# Side-chain replacements in a minibinder against a bacterial phage-related protein

The target was a phage-related protein from bacteria.

Target sequence: MMKILCFPAAEGGAAPMVHFLGQLSGKLAESIKKKLIAFSTQETIYSSSSLKILKPTIWGYKGTIYKLRVDCGAQSARVLFTLSRSNDLVVLHAFLKKTRKTPPKEAEIAIRHLAALNAGADPVPLFPHDT

Starting sequence of the 72-residue minibinder: DFYYYGQRINEFFDLMFELSALLEGEDARRARRRIRRIRRRARRLLREILRFFRRDGDSFEGDNSDLRRLLA

Predicted complex (target, then binder):
Amino acid sequence: MMKILCFPAAEGGAAPMVHFLGQLSGKLAESIKKKLIAFSTQETIYSSSSLKILKPTIWGYKGTIYKLRVDCGAQSARVLFTLSRSNDLVVLHAFLKKTRKTPPKEAEIAIRHLAALNAGADPVPLFPHDT
Amino acid sequence: DFYYYGQRINEFFDLMFELSALLEGEDARRARRRIRRIRRRARRLLREILRFFRRDGDSFEGDNSDLRRLLA
């Protein structure tokens, strides 16, 4: 079973993804959680048109970063995530859509978080009972 | 298996980085056989990735002319 993890908080406090969800309207936050859960329970979710891959050759990183589109009414969010060796979904970063292309600073955050995970940072459960 | 195809994607882009370096180098003509071999392997990996994701080249964010150029 695929776990849904996220990049950990630096020193105390909430993980960045937990904080991000807490800042959103309840409807958009719920839509993001539902889509991540649906993703984690479906083996063939990668055939969905809402999933893109950030090209390492353009962004200058090593590994794989996926971008998941989540729409809720007039609002849209993007979730940048990777997969662990244990086949778990690890959220690297999330942001509200303002443009079609991923803004460079949002991609840079996800890339830094991916590098930190590869260097030994431990991801934490996004949901309290996901251990 | 998502991890398996993640590894396929990683291998594909490793090859694309190598191709980019070889094609930008002054010794590209000397590396013609190596470039051909890498292109064949990269094309094979791309077909595998696209079959799993059931996409026709839209799986990667942005304009894909860069990938098409490297694989030409």
């Amino acid at each position: 079973m695929m776990k849904i993890l996220c990049f950990p908080a630096a020193e105390g406090g909430a993980a960045p993804m937990v904080h991000f969800l807490g800042q959103l309207s309840g409807k958009l936050a719920e839509s993001i959680k539902k889509k991540l859960i649906a993703f984690s329970t479906q083996e063939t979710i990668y055939s969905s048109s809402s999933l893109k891959i950030l090209k390492p050759t353009i962004w200058g990183y090593k590994g794989t970063i996926y971008k998941l589109r989540v729409d809720c009414g007039a609002q849209s969010a993007r979730v940048l995530f990777t997969l662990s060796r244990s086949n778990d979904l690890v959220v690297l970063h999330a942001f509200l859509k303002k443009t079609r292309k991923t803004p460079p600073k949002e991609a840079e955050i996800a890339i830094r978080h991916l590098a930190a995970l590869n260097a030994g940072a431990d991801p934490v459960p996004l949901f309290p009972h996901d251990t | 298996d998502f991890y398996y195809y993640g590894q396929r994607i990683n291998e594909f882009f490793d090859l694309m980085f190598e191709l980019s370096a070889l094609l930008e180098g002054e010794d590209a003509r000397r590396a013609r056989r190596r470039i051909r071999r890498i292109r064949r392997r990269a094309r094979r990996l791309l077909r595998e990735i696209l079959r799993f994701f059931r996409r026709d080249g839209d799986s990667f964010e942005g304009d894909n002319s860069d990938l098409r150029r490297l694989l030409a």

All structures and binding outcomes described here were computational predictions, and none was measured.

## The first helix and the target's strands

The first mutant, G6->Q in the binder's first helix, was a far better predicted binder than the starting design. Glycine has no side chain and had only grazed the target's T64 and Y66. Glutamine reached across to lie against T64, Y66 and L83, hydrogen-bonding with Y66, T82 and the backbone of L83. Nearby contacts shifted too, with the binder's D1 meeting target N87. The gain probably came from filling an empty space with an amide, which can both donate and accept hydrogen bonds. This mutant became the template, the best design so far and the basis for further replacements.

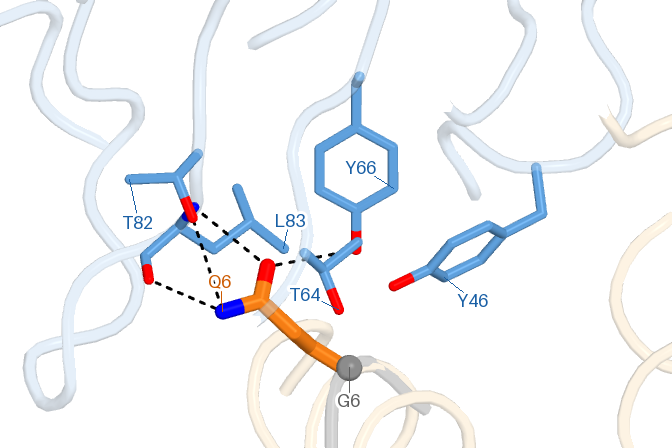
G6->Q beside target T64, Y66, T82 and L83, with the old side chain in gray, the new one in orange and target residues in blue. Throughout, dashed lines are the polar contacts of just the one model drawn; the discussion ignores those that don't recur across predictions.

With F17->Y, farther along the same helix, the design ranked lower than the template. Phenylalanine had rested against the target's P56, T57 and K62. Tyrosine kept P56 and T57 and added hydrogen bonds to the backbones of P56 and Y61, but lost K62, while the binder's F52 and F53 lost contacts elsewhere. A polar group gives up water to enter an interface, and the new bonds may not have repaid that cost.

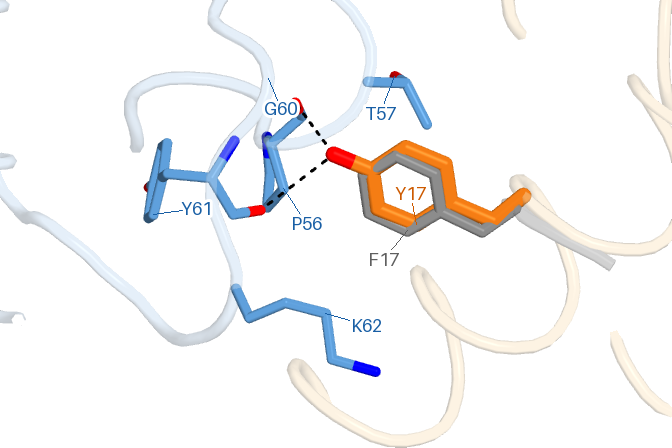
F17->Y with target P56, T57, Y61 and K62.

The replacement Q6->M made the modelled interaction far weaker. Methionine still reached the target's Y66 and L83, and touched F39, but it made none of glutamine's hydrogen bonds. The binder's D1 and F2 also lost their hold on target N87. Since the two side chains are similar in length, this suggested that filling the space was not enough without the amide.

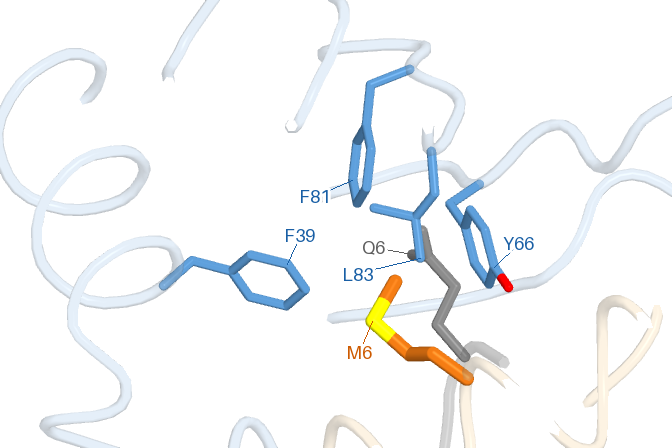
Q6->M near target F39, Y66 and L83, with the old binder laid onto the new pose.

## The surface from target K55 to T64

D66->W, in the binder's third helix, was predicted to bind far worse than the template. Aspartate had formed a salt bridge with the target's K55. Tryptophan lay against that lysine but offered no opposite charge. The missing charge pair was a likely cause, although the ring's bulk may also have mattered, and contacts at the binder's N-terminus rearranged as well.

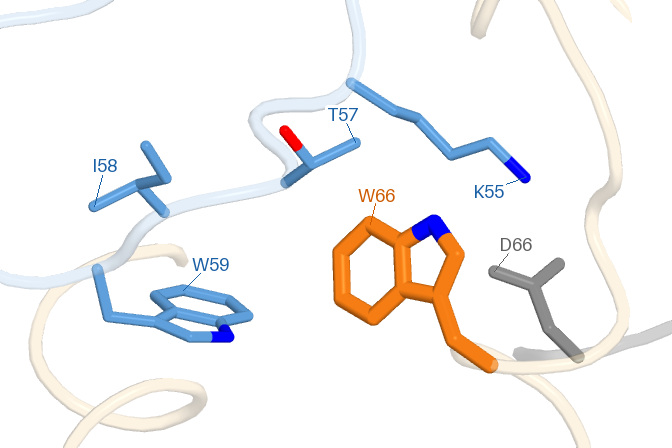
D66->W with target K55, T57, I58 and W59.

Back in the first helix, F13->Y gave a poorer predicted binder. Phenylalanine had sat against the target's K55 and P56, and tyrosine kept both and added T57. These local contacts did not explain the decline. Others disappeared, including that of binder L67 with target K55, so the added hydroxyl may have disturbed the wider fit.

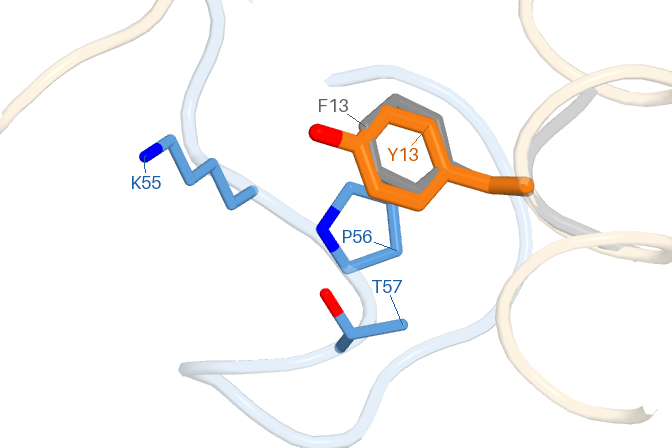
F13->Y beside target K55, P56 and T57.

The third-helix mutant L67->H ranked far lower. Leucine had leaned on the target's K55, whereas histidine hardly reached it. Lysine has a hydrocarbon stem beneath its charged tip, and leucine probably suited that stem better than a polar ring did. A new hydrogen bond between binder D66 and target T57 did not compensate.

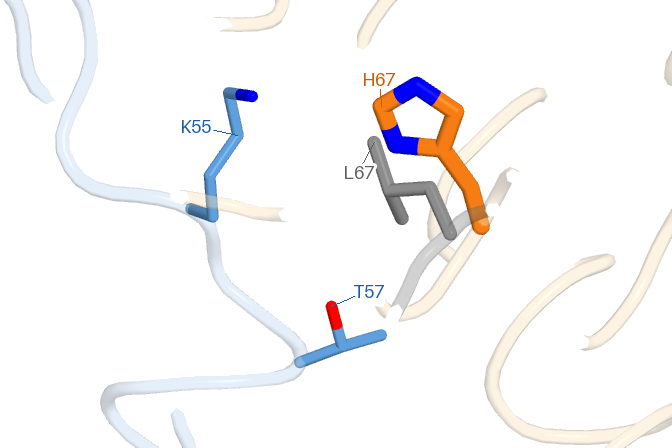
L67->H with target K55 and T57.

N10->Y, in the first helix, left the design far less likely to bind, by the model. Asparagine had fitted against the target's G63 and hydrogen-bonded to T64. The mutant could not be placed reliably on the target, so its contacts were unknown. A large ring may simply have had no room where the helix came so close to the target's backbone.

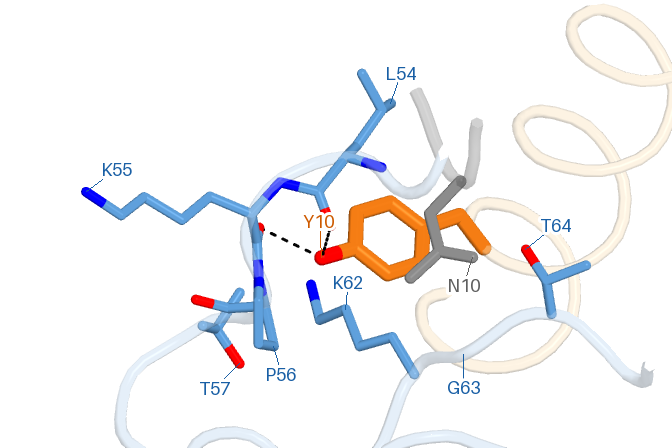
N10->Y with target K55, P56, K62, G63 and T64.

## The binder's loop and N-terminus

The modelled interaction became far weaker with F60->E, in the loop between the binder's second and third helices. Phenylalanine had covered the target's I53 and K55, but glutamate lay against R100 instead. The backbone hydrogen bonds from binder S59 and E61 to target I53 vanished, as did the salt bridge from binder D66 to K55. The ring had apparently helped to hold the whole loop along the target's strand.

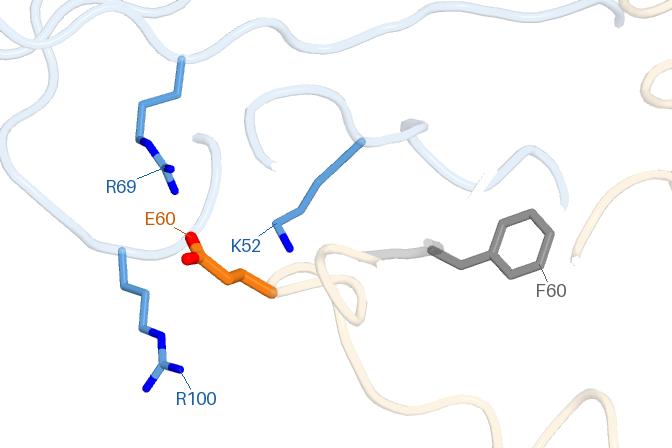
F60->E near target K52, R69 and R100, with the old binder laid onto the new pose.

F2->Y, at the start of the first helix, produced a far poorer predicted binder. Phenylalanine had touched the target's M2, E43, T44 and I45, while its backbone hydrogen-bonded to Y46 and N87. No trustworthy bound arrangement emerged for the mutant. The hydroxyl may have been hard to accommodate, but there were no dependable contacts to confirm this.

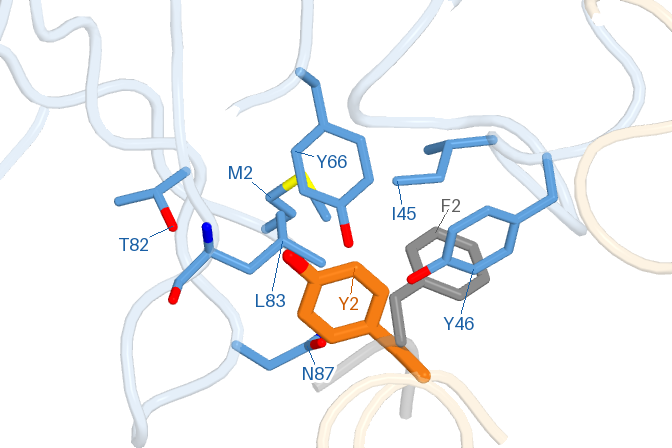
F2->Y laid onto the earlier design's pose, near target M2, I45, Y46 and N87.

## The contacts around target K55 and P56

With L67->Q in the third helix, the design was predicted to bind far worse. The template's leucine had rested on target K55, whereas the mutant's position on the target was uncertain. Taken with the histidine result, this suggested that the site needed a nonpolar side chain, even though its partner was a charged residue.

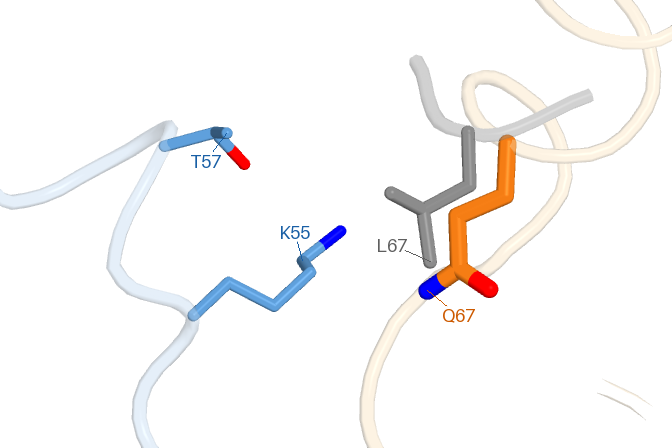
L67->Q laid onto the earlier design's pose, beside target K55 and T57.

The first-helix replacement F17->K ranked lower than the template. Lysine preserved phenylalanine's contacts with the target's P56 and T57 and hydrogen-bonded to the backbone of Y61, but no longer touched K62. Tyrosine had made much the same trade. Both results pointed to a plain nonpolar ring being worth more here than an extra hydrogen bond.

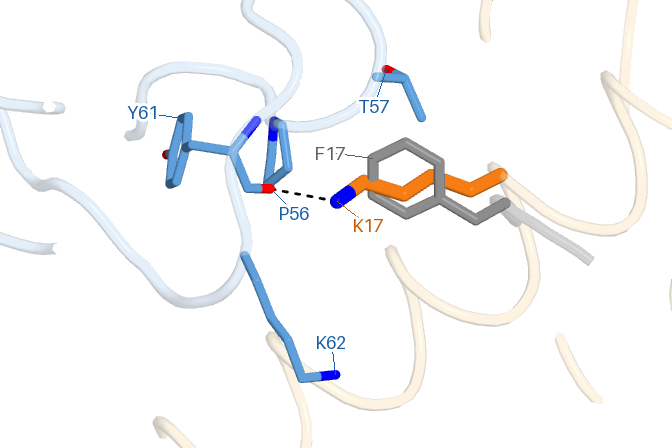
F17->K with target P56, T57, Y61 and K62.

## The strand at target L51 and I53

In the binder's loop, F60->Q made binding far less likely, by the model. The ring that had covered target I53 and K55 was gone, and the prediction settled on no reliable placement. Glutamine resembles glutamate without the charge, so the loss of hydrophobic surface was a more plausible explanation for both mutants than charge alone.

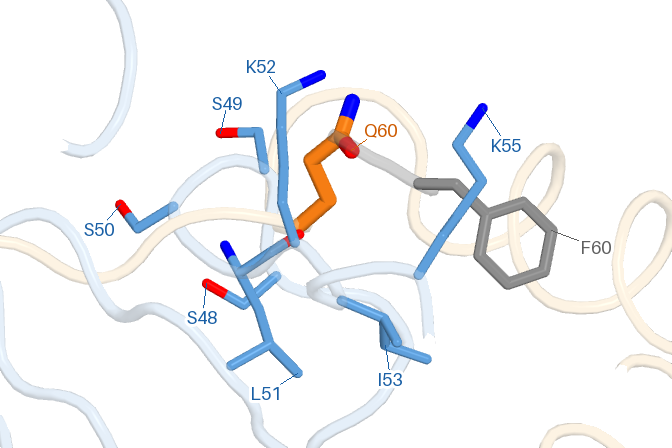
F60->Q laid onto the earlier design's pose, near target L51, K52, I53 and K55.

D58->I, in the same loop, was predicted to bind better than the template. Aspartate had made only glancing contact with the target's K52. Isoleucine settled against the nonpolar L51 and I53, and the binder's S59 gained a backbone-to-backbone hydrogen bond with L51. Matching these hydrophobic side chains probably helped the loop pair with more of the strand. At the N-terminus, binder F2 moved from target M2, I45 and Y46 to F39 and L83. This mutant, carrying G6->Q/D58->I, became the template.

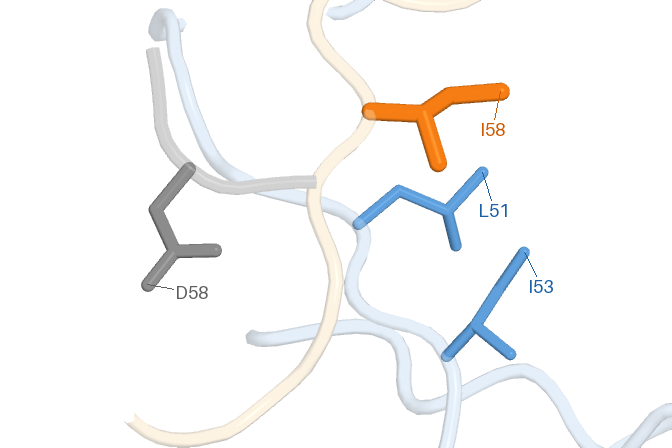
D58->I beside target L51 and I53, with the old binder laid onto the new pose.

## The face of the first helix and the neighboring loop

F13->E, in the first helix, ranked far below the new template. Phenylalanine had lain across the target's K55, P56 and T57, and the glutamate mutant had no dependable position on the target. An acid near a lysine can look attractive, but this site seemed to need a nonpolar ring. That would also fit the smaller penalty for tyrosine, which kept the ring while adding polarity.

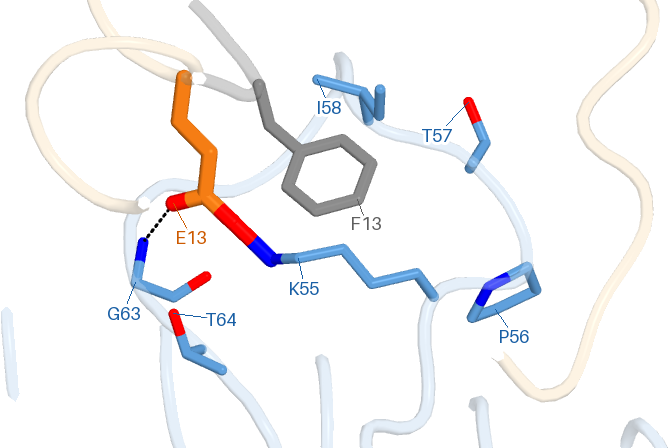
F13->E with target K55, P56, T57 and T64.

One helical turn earlier, I9->T weakened the modelled interaction. Isoleucine had lightly brushed the target's I53, T64 and Y66, and threonine brushed only T64. Although binder N10 gained a hydrogen bond to the backbone of T64, binder D66 lost contact with target I58. Even a loosely fitting hydrophobic side chain may have helped by sheltering its neighbors from water.

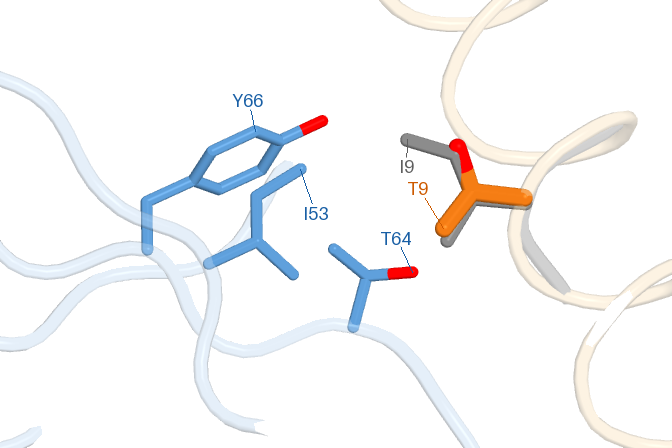
I9->T beside target I53, T64 and Y66.

The loop mutant F60->L was a poorer predicted binder. Like phenylalanine, leucine touched the target's I53 and K55, but the adjacent binder residue E61 lost its hydrogen bond to the backbone of target T102. The penalty was smaller than those of glutamate and glutamine in the earlier template. Hydrophobic character thus seemed to do part of the job, with the broad ring doing the rest.

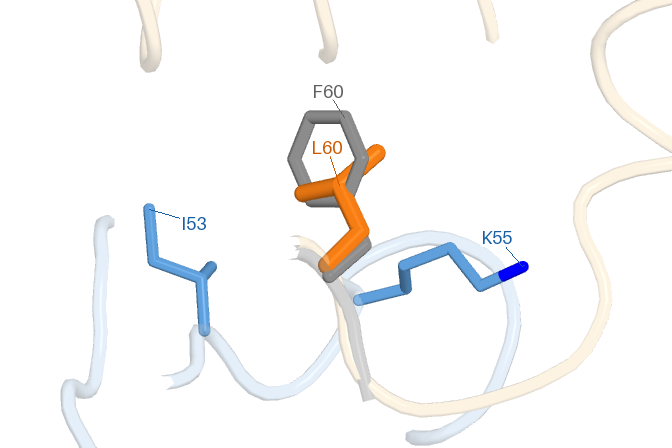
F60->L with target I53 and K55.

After N10->Q in the first helix, the design was predicted to bind worse. Glutamine retained asparagine's contact with target G63 and its hydrogen bond to T64, so the local contacts offered no clear explanation. Elsewhere, binder D66 parted from target I58. Together with the tyrosine result, this hinted at a site with little tolerance for a longer side chain.

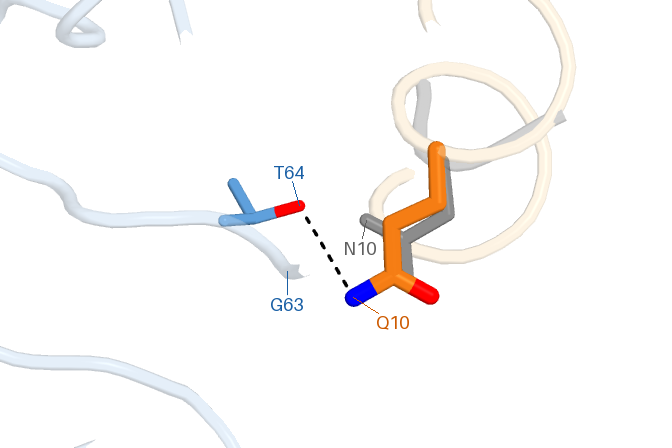
N10->Q beside target G63 and T64.

Q6->L, in the same helix, ranked far lower. Leucine touched the target's Y66 and L83 but could not reproduce glutamine's hydrogen bonds to Y66 and the L83 backbone. Binder F2 lost its backbone bond to target N87, and binder Y3 left target S84 and R85. As with methionine, a nonpolar side chain appeared unable to secure this end of the helix.

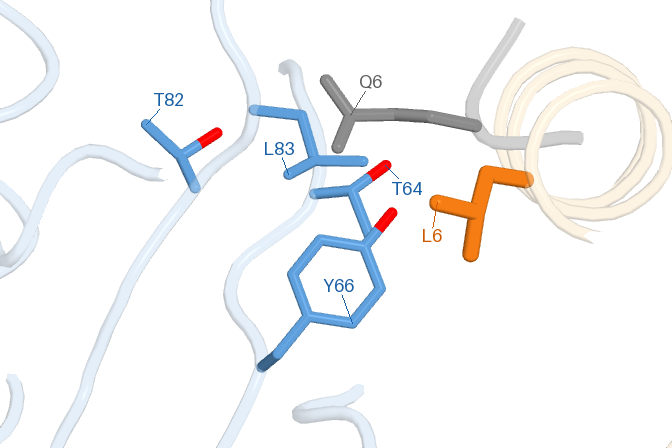
Q6->L with target T64, Y66, T82 and L83.

The loop replacement D63->W made the modelled interaction far weaker. Aspartate's backbone had hydrogen-bonded to the target's K55, which tryptophan only skimmed. Binder G57 and S59 gained bonds to target S48, but binder E61 lost contacts with target L54 and the T102 backbone, and binder D66 no longer lay against K55. The bulky residue probably reshaped the loop, a reminder that a side chain can matter even when the contact is made by its backbone.

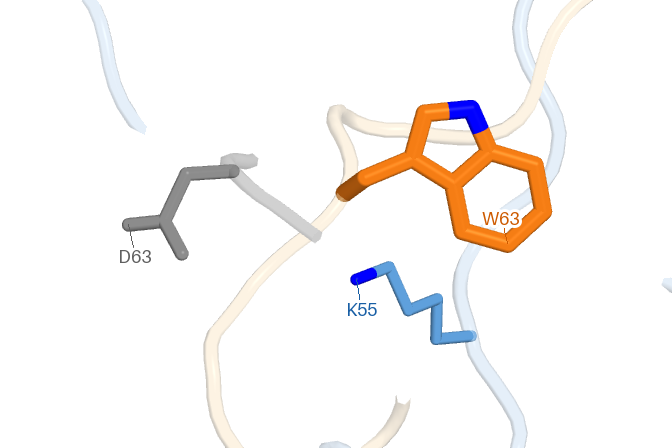
D63->W beside target K55.

## The interface as a whole

The best design carried G6->Q/D58->I. It was a far better predicted binder than the starting design, and its interface was modelled with confidence.

Final sequence: DFYYYQQRINEFFDLMFELSALLEGEDARRARRRIRRIRRRARRLLREILRFFRRDGISFEGDNSDLRRLLA

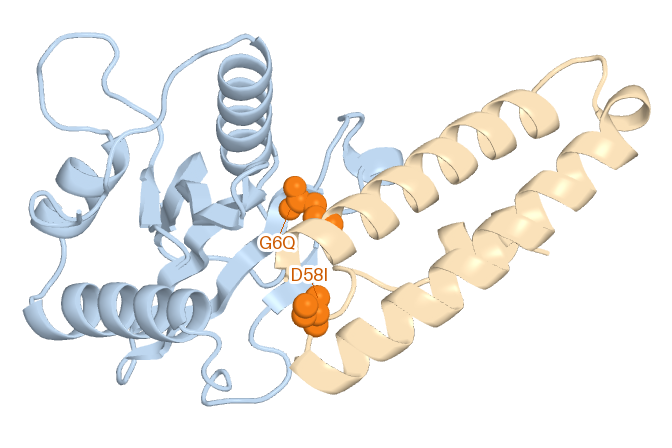
The whole final complex, with the target in pale blue, the binder in pale orange and the side chains from G6->Q/D58->I as orange spheres.

Along the binder's first helix, the predictions favored amides of the proper length followed by nonpolar rings. Q6 hydrogen-bonded to target Y66 and the L83 backbone, and the shorter N10 suited target G63 and T64. F13 and F17 covered the surface around target P56 and T57, while F2 met target F39 and L83. Isoleucine was preferred to threonine at binder position 9.

In the binder's loop, the predictions favored hydrophobic side chains, I58 and F60, over the target's strand at L51 and I53, with the backbones of binder S59 and E61 paired along it. Target K55 was best served by both kinds of chemistry: nonpolar contact from binder F13, F60 and L67, and polar contact from the charge of D66 and the backbone of D63.

The changes to avoid, by the model, were nonpolar replacements at binder position 6, longer side chains at 10, tryptophan at 63 or 66, and added polarity at 2, 9, 13, 17, 60 or 67. At 2, 13 and 17, even the single hydroxyl that turns phenylalanine into tyrosine gave a poorer predicted binder.